# A nanobody at the surface of Thiomonas CyaY

The target is the iron-sulfur cluster assembly protein CyaY from Thiomonas.

Target sequence: MSDTLDDTRYLQIAEQAMAAIEAAADAADLDSKRDGSVLRLELDSGDQVIINLQQPTHQVWLASRAGAHHFVWSGSHWCDTRTGETLGAALHRVMQTLDAPSLDLPTL

Starting nanobody, numbered sequentially along its chain: QVQLQESGGGLVQPGGSLRLSCAASGFSIDDYSMSWVRQAPGEGREWVSYILAAIDASYYADSVKGRFTIARDNVKNTLYLLMDSLKSDDTAVYYCARGENKYSFTDDLSFLDVWGQGTQVTVSS

Computed backbone of the complex, before any changes:
């Protein structure tokens, strides 16, 4: 089977997700900081949401006090390896759990 | 030399409690994600809990949620697992393990680079 992402395709798709999250955070007036593969959102509560690119496994990682999740590219969405939840749905649920502004993520 | 040493295991009745300790040396425990992993007789290793050091957040396997608490003491450089409401299914060797860095999601055991020797917990029914 040759349907596995190569590193270049992985980075293109993963960086699109990071850019979408960053733009949504800016539109919601959230503090965000990008440091290499790590995007950190700082919420008004002091909670943090971490999105981290894991290039060796071609995954995107999401962590907060609401949970930690691993996502793989399905061909159309980033999907939780355990539950199948999309990255956009997971972020929506996390932000609700943390009493934080919704992120507008129509493509995730 | 980097080392982890577990202690506090033992024999306990169902419904009982134990506190496991994991003394770390050769590194600072707050710079790395830290995990508890268990292995029941004849079974593979099962992730139990970890602290993601980057945001100081704790995570638990569904089988232990609400019963186990992971904690750390940076002064003593020690990781703890507080186990309440123990069940016979909790019988296992419990290992303390260190992630590769403070961003490691150590519910994936492949990201654990230092392991302790383990401490036996036996819940007799």
């Amino acid at each position: 089977m040759s349907d596995t992402l190569d590193d270049t395709r992985y980075l293109q798709i993963a960086e699109q997700a990071m850019a979408a999250i960053e733009a949504a955070a800016d539109a919601a007036d959230l503090d965000s900081k990008r440091d290499g593969s790590v995007l950190r959102l700082e919420l008004d509560s002091g909670d943090q949401v971490i999105i981290n690119l894991q290039q060796p496994t071609h995954q995107v990682w999401l962590a907060s006090r609401a949970g930690a999740h691993h996502f793989v590219w399905s061909g159309s969405h980033w999907c939780d390896t355990r539950t199948g939840e999309t990255l956009g749905a997971a972020l929506h649920r996390v932000m609700q759990t943390l009493d934080a502004p919704s992120l507008d993520l129509p493509t995730l | 030399q980097v080392q982890l040493q577990e202690s506090g295991g033992g024999l306990v009745q169902p419904g009982g409690s134990l506190r496991l300790s994991c003394a770390a040396s050769g590194f600072s425990i707050d710079d790395y994600s830290m995990s508890w992993v268990r292995q029941a007789p004849g079974e593979g290793r099962e992730w139990v809990s970890y602290i993601l050091a980057a945001i100081d957040a704790s995570y638990y396997a569904d089988s232990v949620k609400g019963r186990f608490t992971i904690a750390r003491d940076n002064v003593k450089n020690t990781l703890y697992l507080l186990m309440d409401s123990l069940k016979s299914d909790d019988t296992a060797v419990y290992y303390c393990a260190r992630g590769e860095n403070k961003y490691s999601f150590t519910d994936d055991l492949s990201f654990l680079d230092v392991w302790g020797q383990g401490t036996q917990v036996t819940v007799s029914s």

All structures and binding outcomes here are computed predictions about the interface, and none rests on an experiment.

## CDR2 and the target around Ala63

What does the edit L52V do in the binder's CDR2 loop?

The variant is predicted to bind far worse than the start. Binder Leu52 only grazes target Ala63, yet with valine the nanobody cannot be placed reliably on the target. So light a contact does not explain the loss, though a shorter, β-branched side chain might disturb the loop's shape. The start remains the running best.

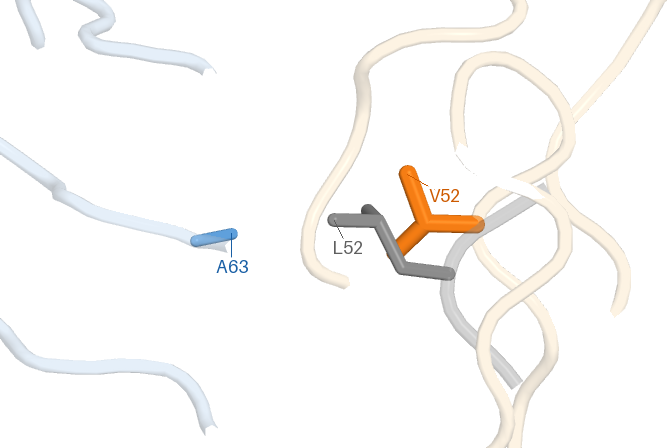
L52V beside target Ala63, with the old side chain in gray, the new one in orange and the target in blue. In every panel, a dashed line is a polar contact in that particular model; the description keeps to bonds found in a majority of the models.

How does the binder fare with Y59N, also in CDR2?

Predicted affinity falls steeply. Binder Tyr59 hydrogen-bonds to the backbone of target Ser64 and lies against target Gly67 and Ala68, whereas the asparagine variant yields no dependable complex. Asparagine can form hydrogen bonds too, but it is probably too short to reach that backbone, and it has no ring to cover these small residues. Tyrosine stays.

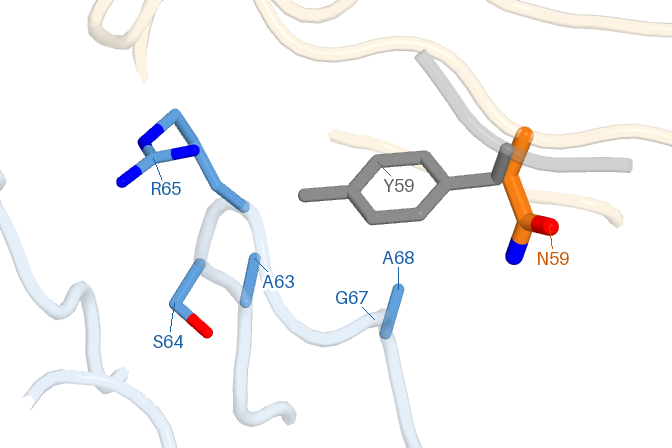
Y59N with target Ala63, Ser64, Arg65, Gly67 and Ala68.

What follows from I55A in the same loop?

This edit is predicted to be very harmful and is dropped. Binder Ile55 nestles among target Gln48, Ile50, Ala63 and Ser64, and with alanine the docking becomes uncertain. A lone methyl group presumably leaves much of this patch uncovered, including the nonpolar side chain of target Ile50.

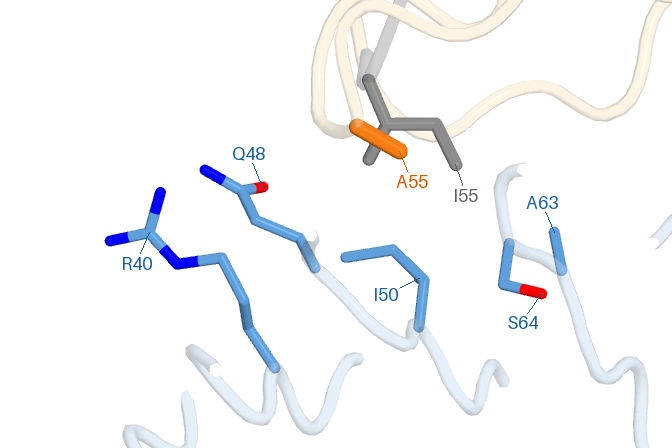
I55A among target Arg40, Gln48, Ile50, Ala63 and Ser64.

## Opposite target His70, Ala63 and Arg40

What is the effect of D107S in the binder's CDR3?

It is predicted to impair binding severely, so aspartate is retained. Binder Asp107 forms a hydrogen bond with target His70, while the serine variant has no trustworthy placement. Serine is still polar, but it is shorter and uncharged, and may be unable to engage the histidine ring as a carboxylate does.

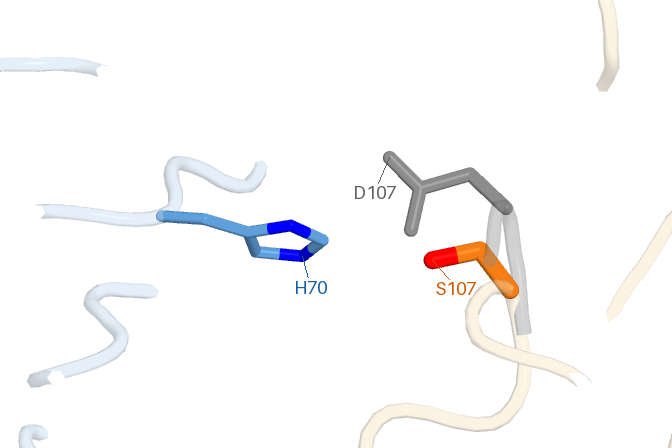
D107S next to target His70.

Back in CDR2, how does L52D compare with the running best?

Its predicted binding is much worse. The faint contact between binder Leu52 and target Ala63 gives way to a complex too uncertain to read. Aspartate resembles leucine in outline but is charged, which could be costly if this position is sheltered from water. The edit is set aside.

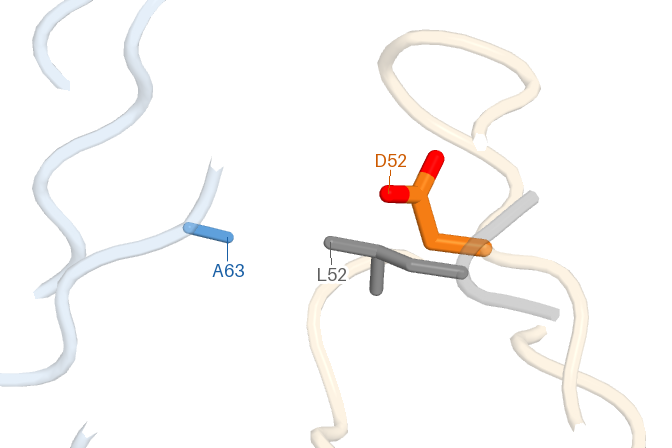
L52D near target Ala63.

What happens when CDR2 takes the edit A54E?

The result is a large fall in predicted affinity, and the start is still the running best. Binder Ala54 just brushes target Arg40, so a glutamate might seem well placed for a salt bridge, but no credible bound arrangement emerges. There may be too little room for the longer side chain. A nearby opposite charge helps only if the geometry allows the two to pair.

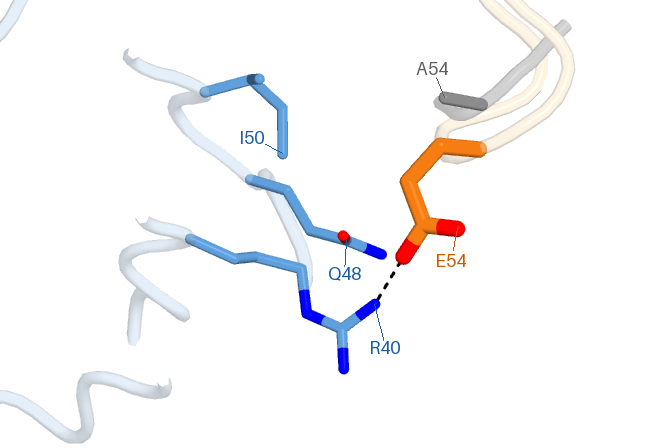
A54E with target Arg40, Gln48 and Ile50.

## CDR3 at target Trp61 and His70

How does the design respond to F111L in CDR3?

The variant is predicted to bind better and becomes the running best. Binder Phe111 rests against target Gln54 and Trp61, while Leu111 keeps only the tryptophan contact. An aromatic ring is apparently unnecessary here. Leucine may fit more easily beside the indole, although the contacts alone do not account for the gain.

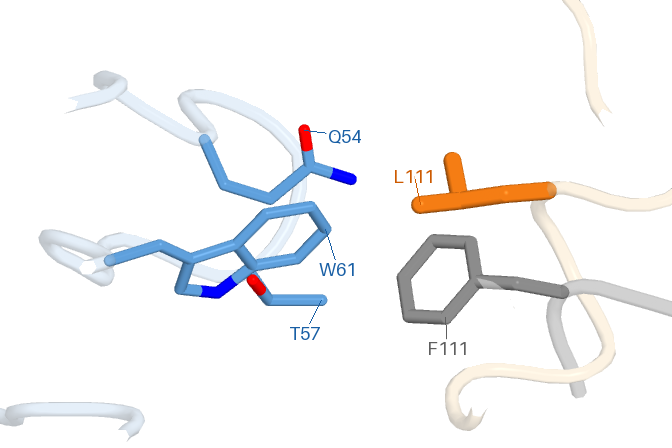
F111L with target Gln54, Thr57 and Trp61.

With F111L carried forward, what does D107L do?

It is predicted to be strongly harmful and is not kept. Leucine's side chain cannot make the hydrogen bond that binder Asp107 offers target His70, and the variant finds no convincing position on the target. Taken with the serine result, this suggests that neither a similar shape nor polarity alone replaces aspartate.

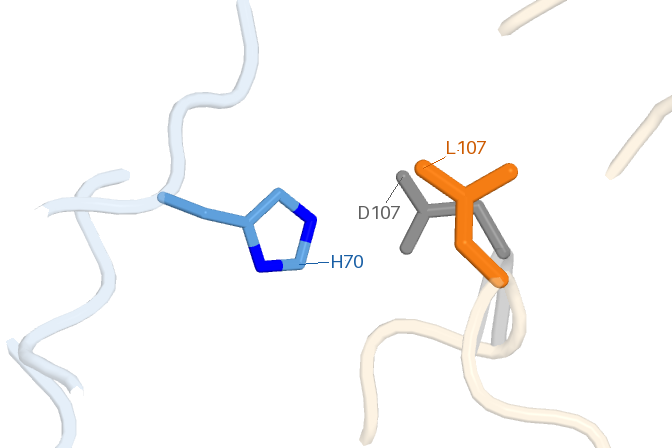
D107L beside target His70, with the variant laid onto the earlier design's pose.

Where does L111Q leave the binder?

The edit is predicted to be harmless, with binding about level with the running best. Binder Gln111 leans on target Trp61 just as Leu111 does. The position seems to accept either a polar or a nonpolar side chain of moderate size against the tryptophan. With no clear gain, leucine stays.

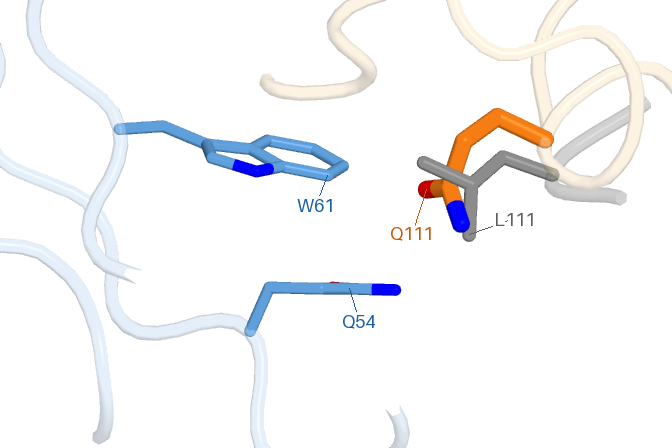
L111Q with target Gln54 and Trp61.

## Along the target from Ala63 to His70

What comes of Y59W in CDR2?

Predicted affinity drops sharply, and tyrosine is retained. Binder Tyr59 both bonds to the backbone of target Ser64 and covers target Gly67 and Ala68, but the tryptophan variant cannot be docked with any certainty. Tryptophan is bulkier and lacks the hydroxyl. Since asparagine also fares badly, the site probably depends on tyrosine's particular combination of ring size and polar tip.

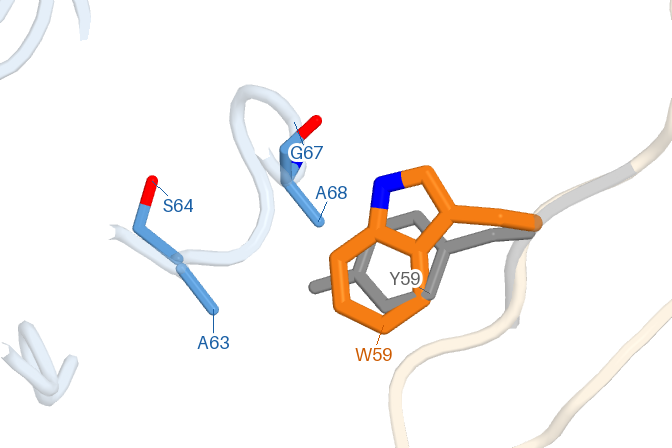
W59 of the Y59W variant, laid onto the earlier design's pose, near target Ala63, Ser64, Gly67 and Ala68.

How does D107E in CDR3 turn out?

This variant is predicted to bind far worse than the running best. Binder Glu107 preserves the hydrogen bond to target His70 and also presses against that residue, but binder Phe105 loses its contacts with target Ala68 and His70. The extra methylene may keep one interaction at the cost of displacing a neighbour. The same charge is evidently not enough, and aspartate stays.

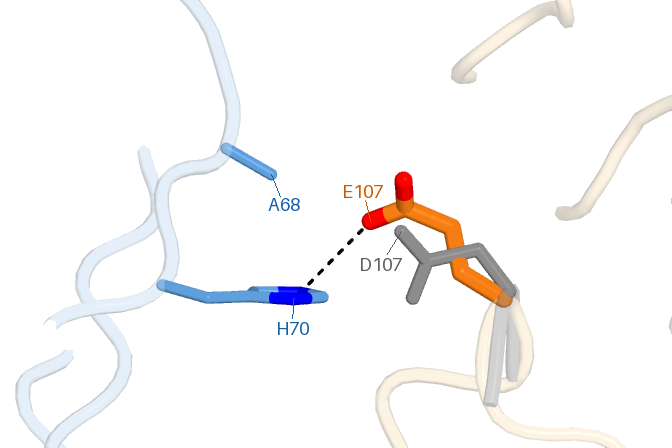
D107E with target Ala68 and His70.

What does L52G mean for CDR2?

It is predicted to impair binding greatly and is discarded. Glycine removes the side chain with which binder Leu52 skims target Ala63, and the binding mode is left unresolved. Valine, aspartate and glycine differ widely yet all do badly, which suggests that leucine supports the binder's own structure in a way its target contact does not reveal.

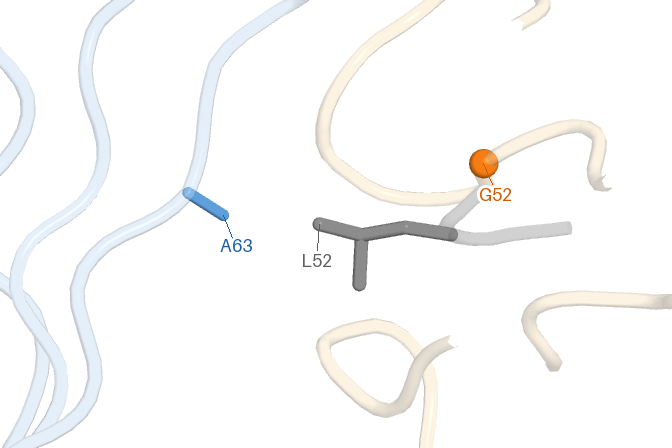
L52G beside target Ala63.

What about Y50F, at the beginning of CDR2?

The edit is predicted to be helpful, making Y50F+F111L the running best. Binder Tyr50 and its replacement Phe50 both make only glancing contact with target Ala68, so the contacts leave the gain unexplained. One possibility is that removing the hydroxyl avoids burying a polar group without a partner.

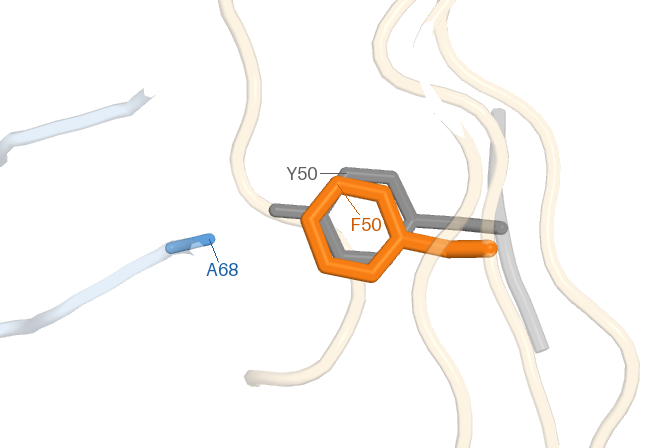
Y50F near target Ala68.

## Across the target's strands

How does F105L in CDR3 affect the design?

Predicted affinity rises substantially, and the edit joins the running best. Binder Phe105 spreads over target Trp61, Leu62, Ala63, Ala68 and His70. Leu105 keeps Trp61, Ala68 and His70 as partners, while elsewhere binder Ile55 loses contact with target Ala63. The smaller hydrophobic side chain may let the loop settle against the strands with less strain. Touching more of the target need not mean fitting it better.

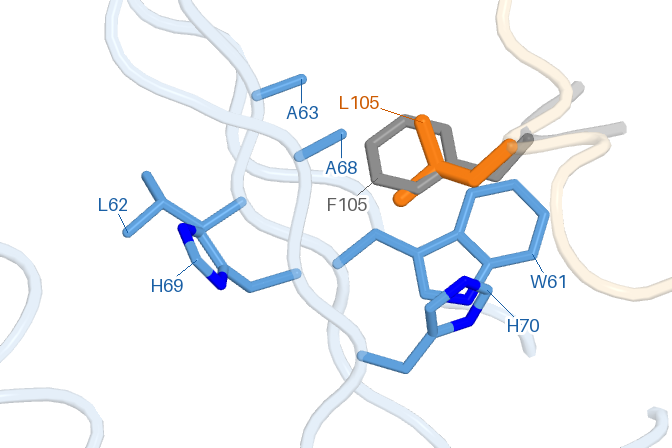
F105L with target Trp61, Leu62, Ala63, Ala68, His69 and His70.

What is the outcome of Y103D in the same loop?

The variant is predicted to bind worse, so tyrosine remains. Binder Tyr103 lies against target Val38 and hydrogen-bonds to target Arg40. Asp103 still touches the valine and forms a salt bridge with the arginine, but binder Lys102 now sits close to that same positive charge. This repulsion, perhaps together with the loss of the ring's broad surface, may outweigh the new ion pair.

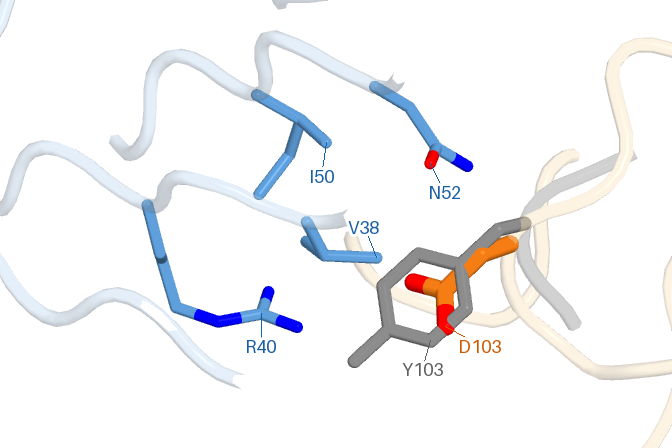
Y103D with target Val38, Arg40, Ile50 and Asn52.

How does I55V in CDR2 compare with the running best?

It is predicted to be harmful and is not adopted. Binder Val55 meets target Gln48, Ile50 and Ser64, as Ile55 does, and binder Ala57 gains a contact with target Arg65. Valine has one carbon fewer and probably fills the patch less completely, a reading that fits the larger loss seen earlier with alanine.

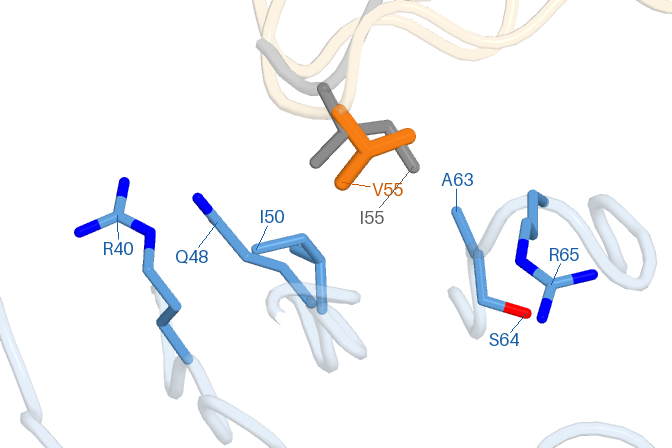
I55V among target Arg40, Gln48, Ile50, Ala63, Ser64 and Arg65.

What does L105M do in CDR3?

Predicted affinity falls, and leucine is kept. Binder Met105 retains the contacts of Leu105 with target Trp61, Ala68 and His70 and also reaches target His69. As with phenylalanine, wider reach brings no benefit. Compact, branched leucine may match this surface better, and flexible methionine may cost more to hold in place.

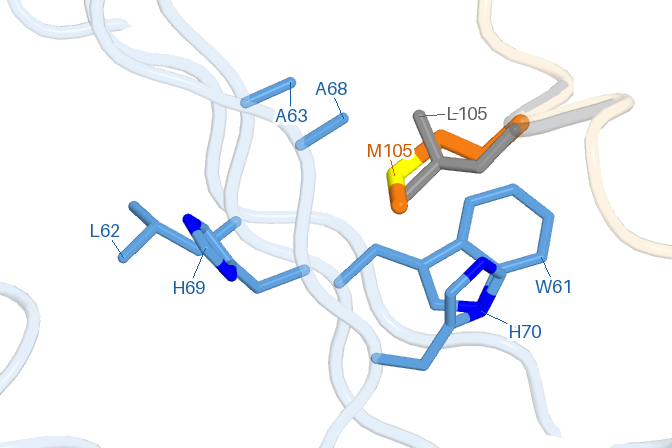
L105M with target Trp61, Leu62, Ala63, Ala68, His69 and His70.

## The whole interface

The best design overall is Y50F+F105L+F111L. It is predicted to bind far better than the start, and its interface is modelled with confidence.

Final sequence: QVQLQESGGGLVQPGGSLRLSCAASGFSIDDYSMSWVRQAPGEGREWVSFILAAIDASYYADSVKGRFTIARDNVKNTLYLLMDSLKSDDTAVYYCARGENKYSLTDDLSLLDVWGQGTQVTVSS

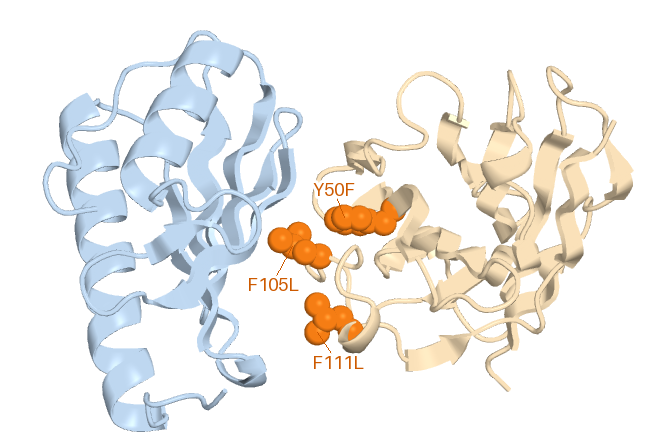
The final complex, with the target in pale blue, the binder in pale orange and the side chains that differ from the start as orange spheres.

The predictions favor a binder whose interface is carried by positions 55 and 59 in CDR2 and 103, 105, 107 and 111 in CDR3. In CDR2, they favor a full-sized isoleucine at 55 against target Gln48, Ile50 and Ser64, and a tyrosine at 59 that reaches the target's Ser64 backbone while covering Gly67 and Ala68. The binder's Phe50, Leu52 and small Ala54 are also preferred, although they hardly touch the target.

In CDR3, the predictions favor tyrosine at 103 for target Val38 and Arg40, and the short carboxylate of aspartate at 107 for target His70. Beside target Trp61, side chains of moderate size do better than phenylalanine: leucine at 105, and leucine or glutamine at 111.

The changes to avoid in the binder are shrinking Ile55, replacing Leu52, Tyr59 or Asp107 even with a close chemical relative, and putting a longer or bulkier residue than leucine at 105. Acidic residues at 54 or 103 also lower predicted affinity, despite the positive charge of target Arg40 nearby.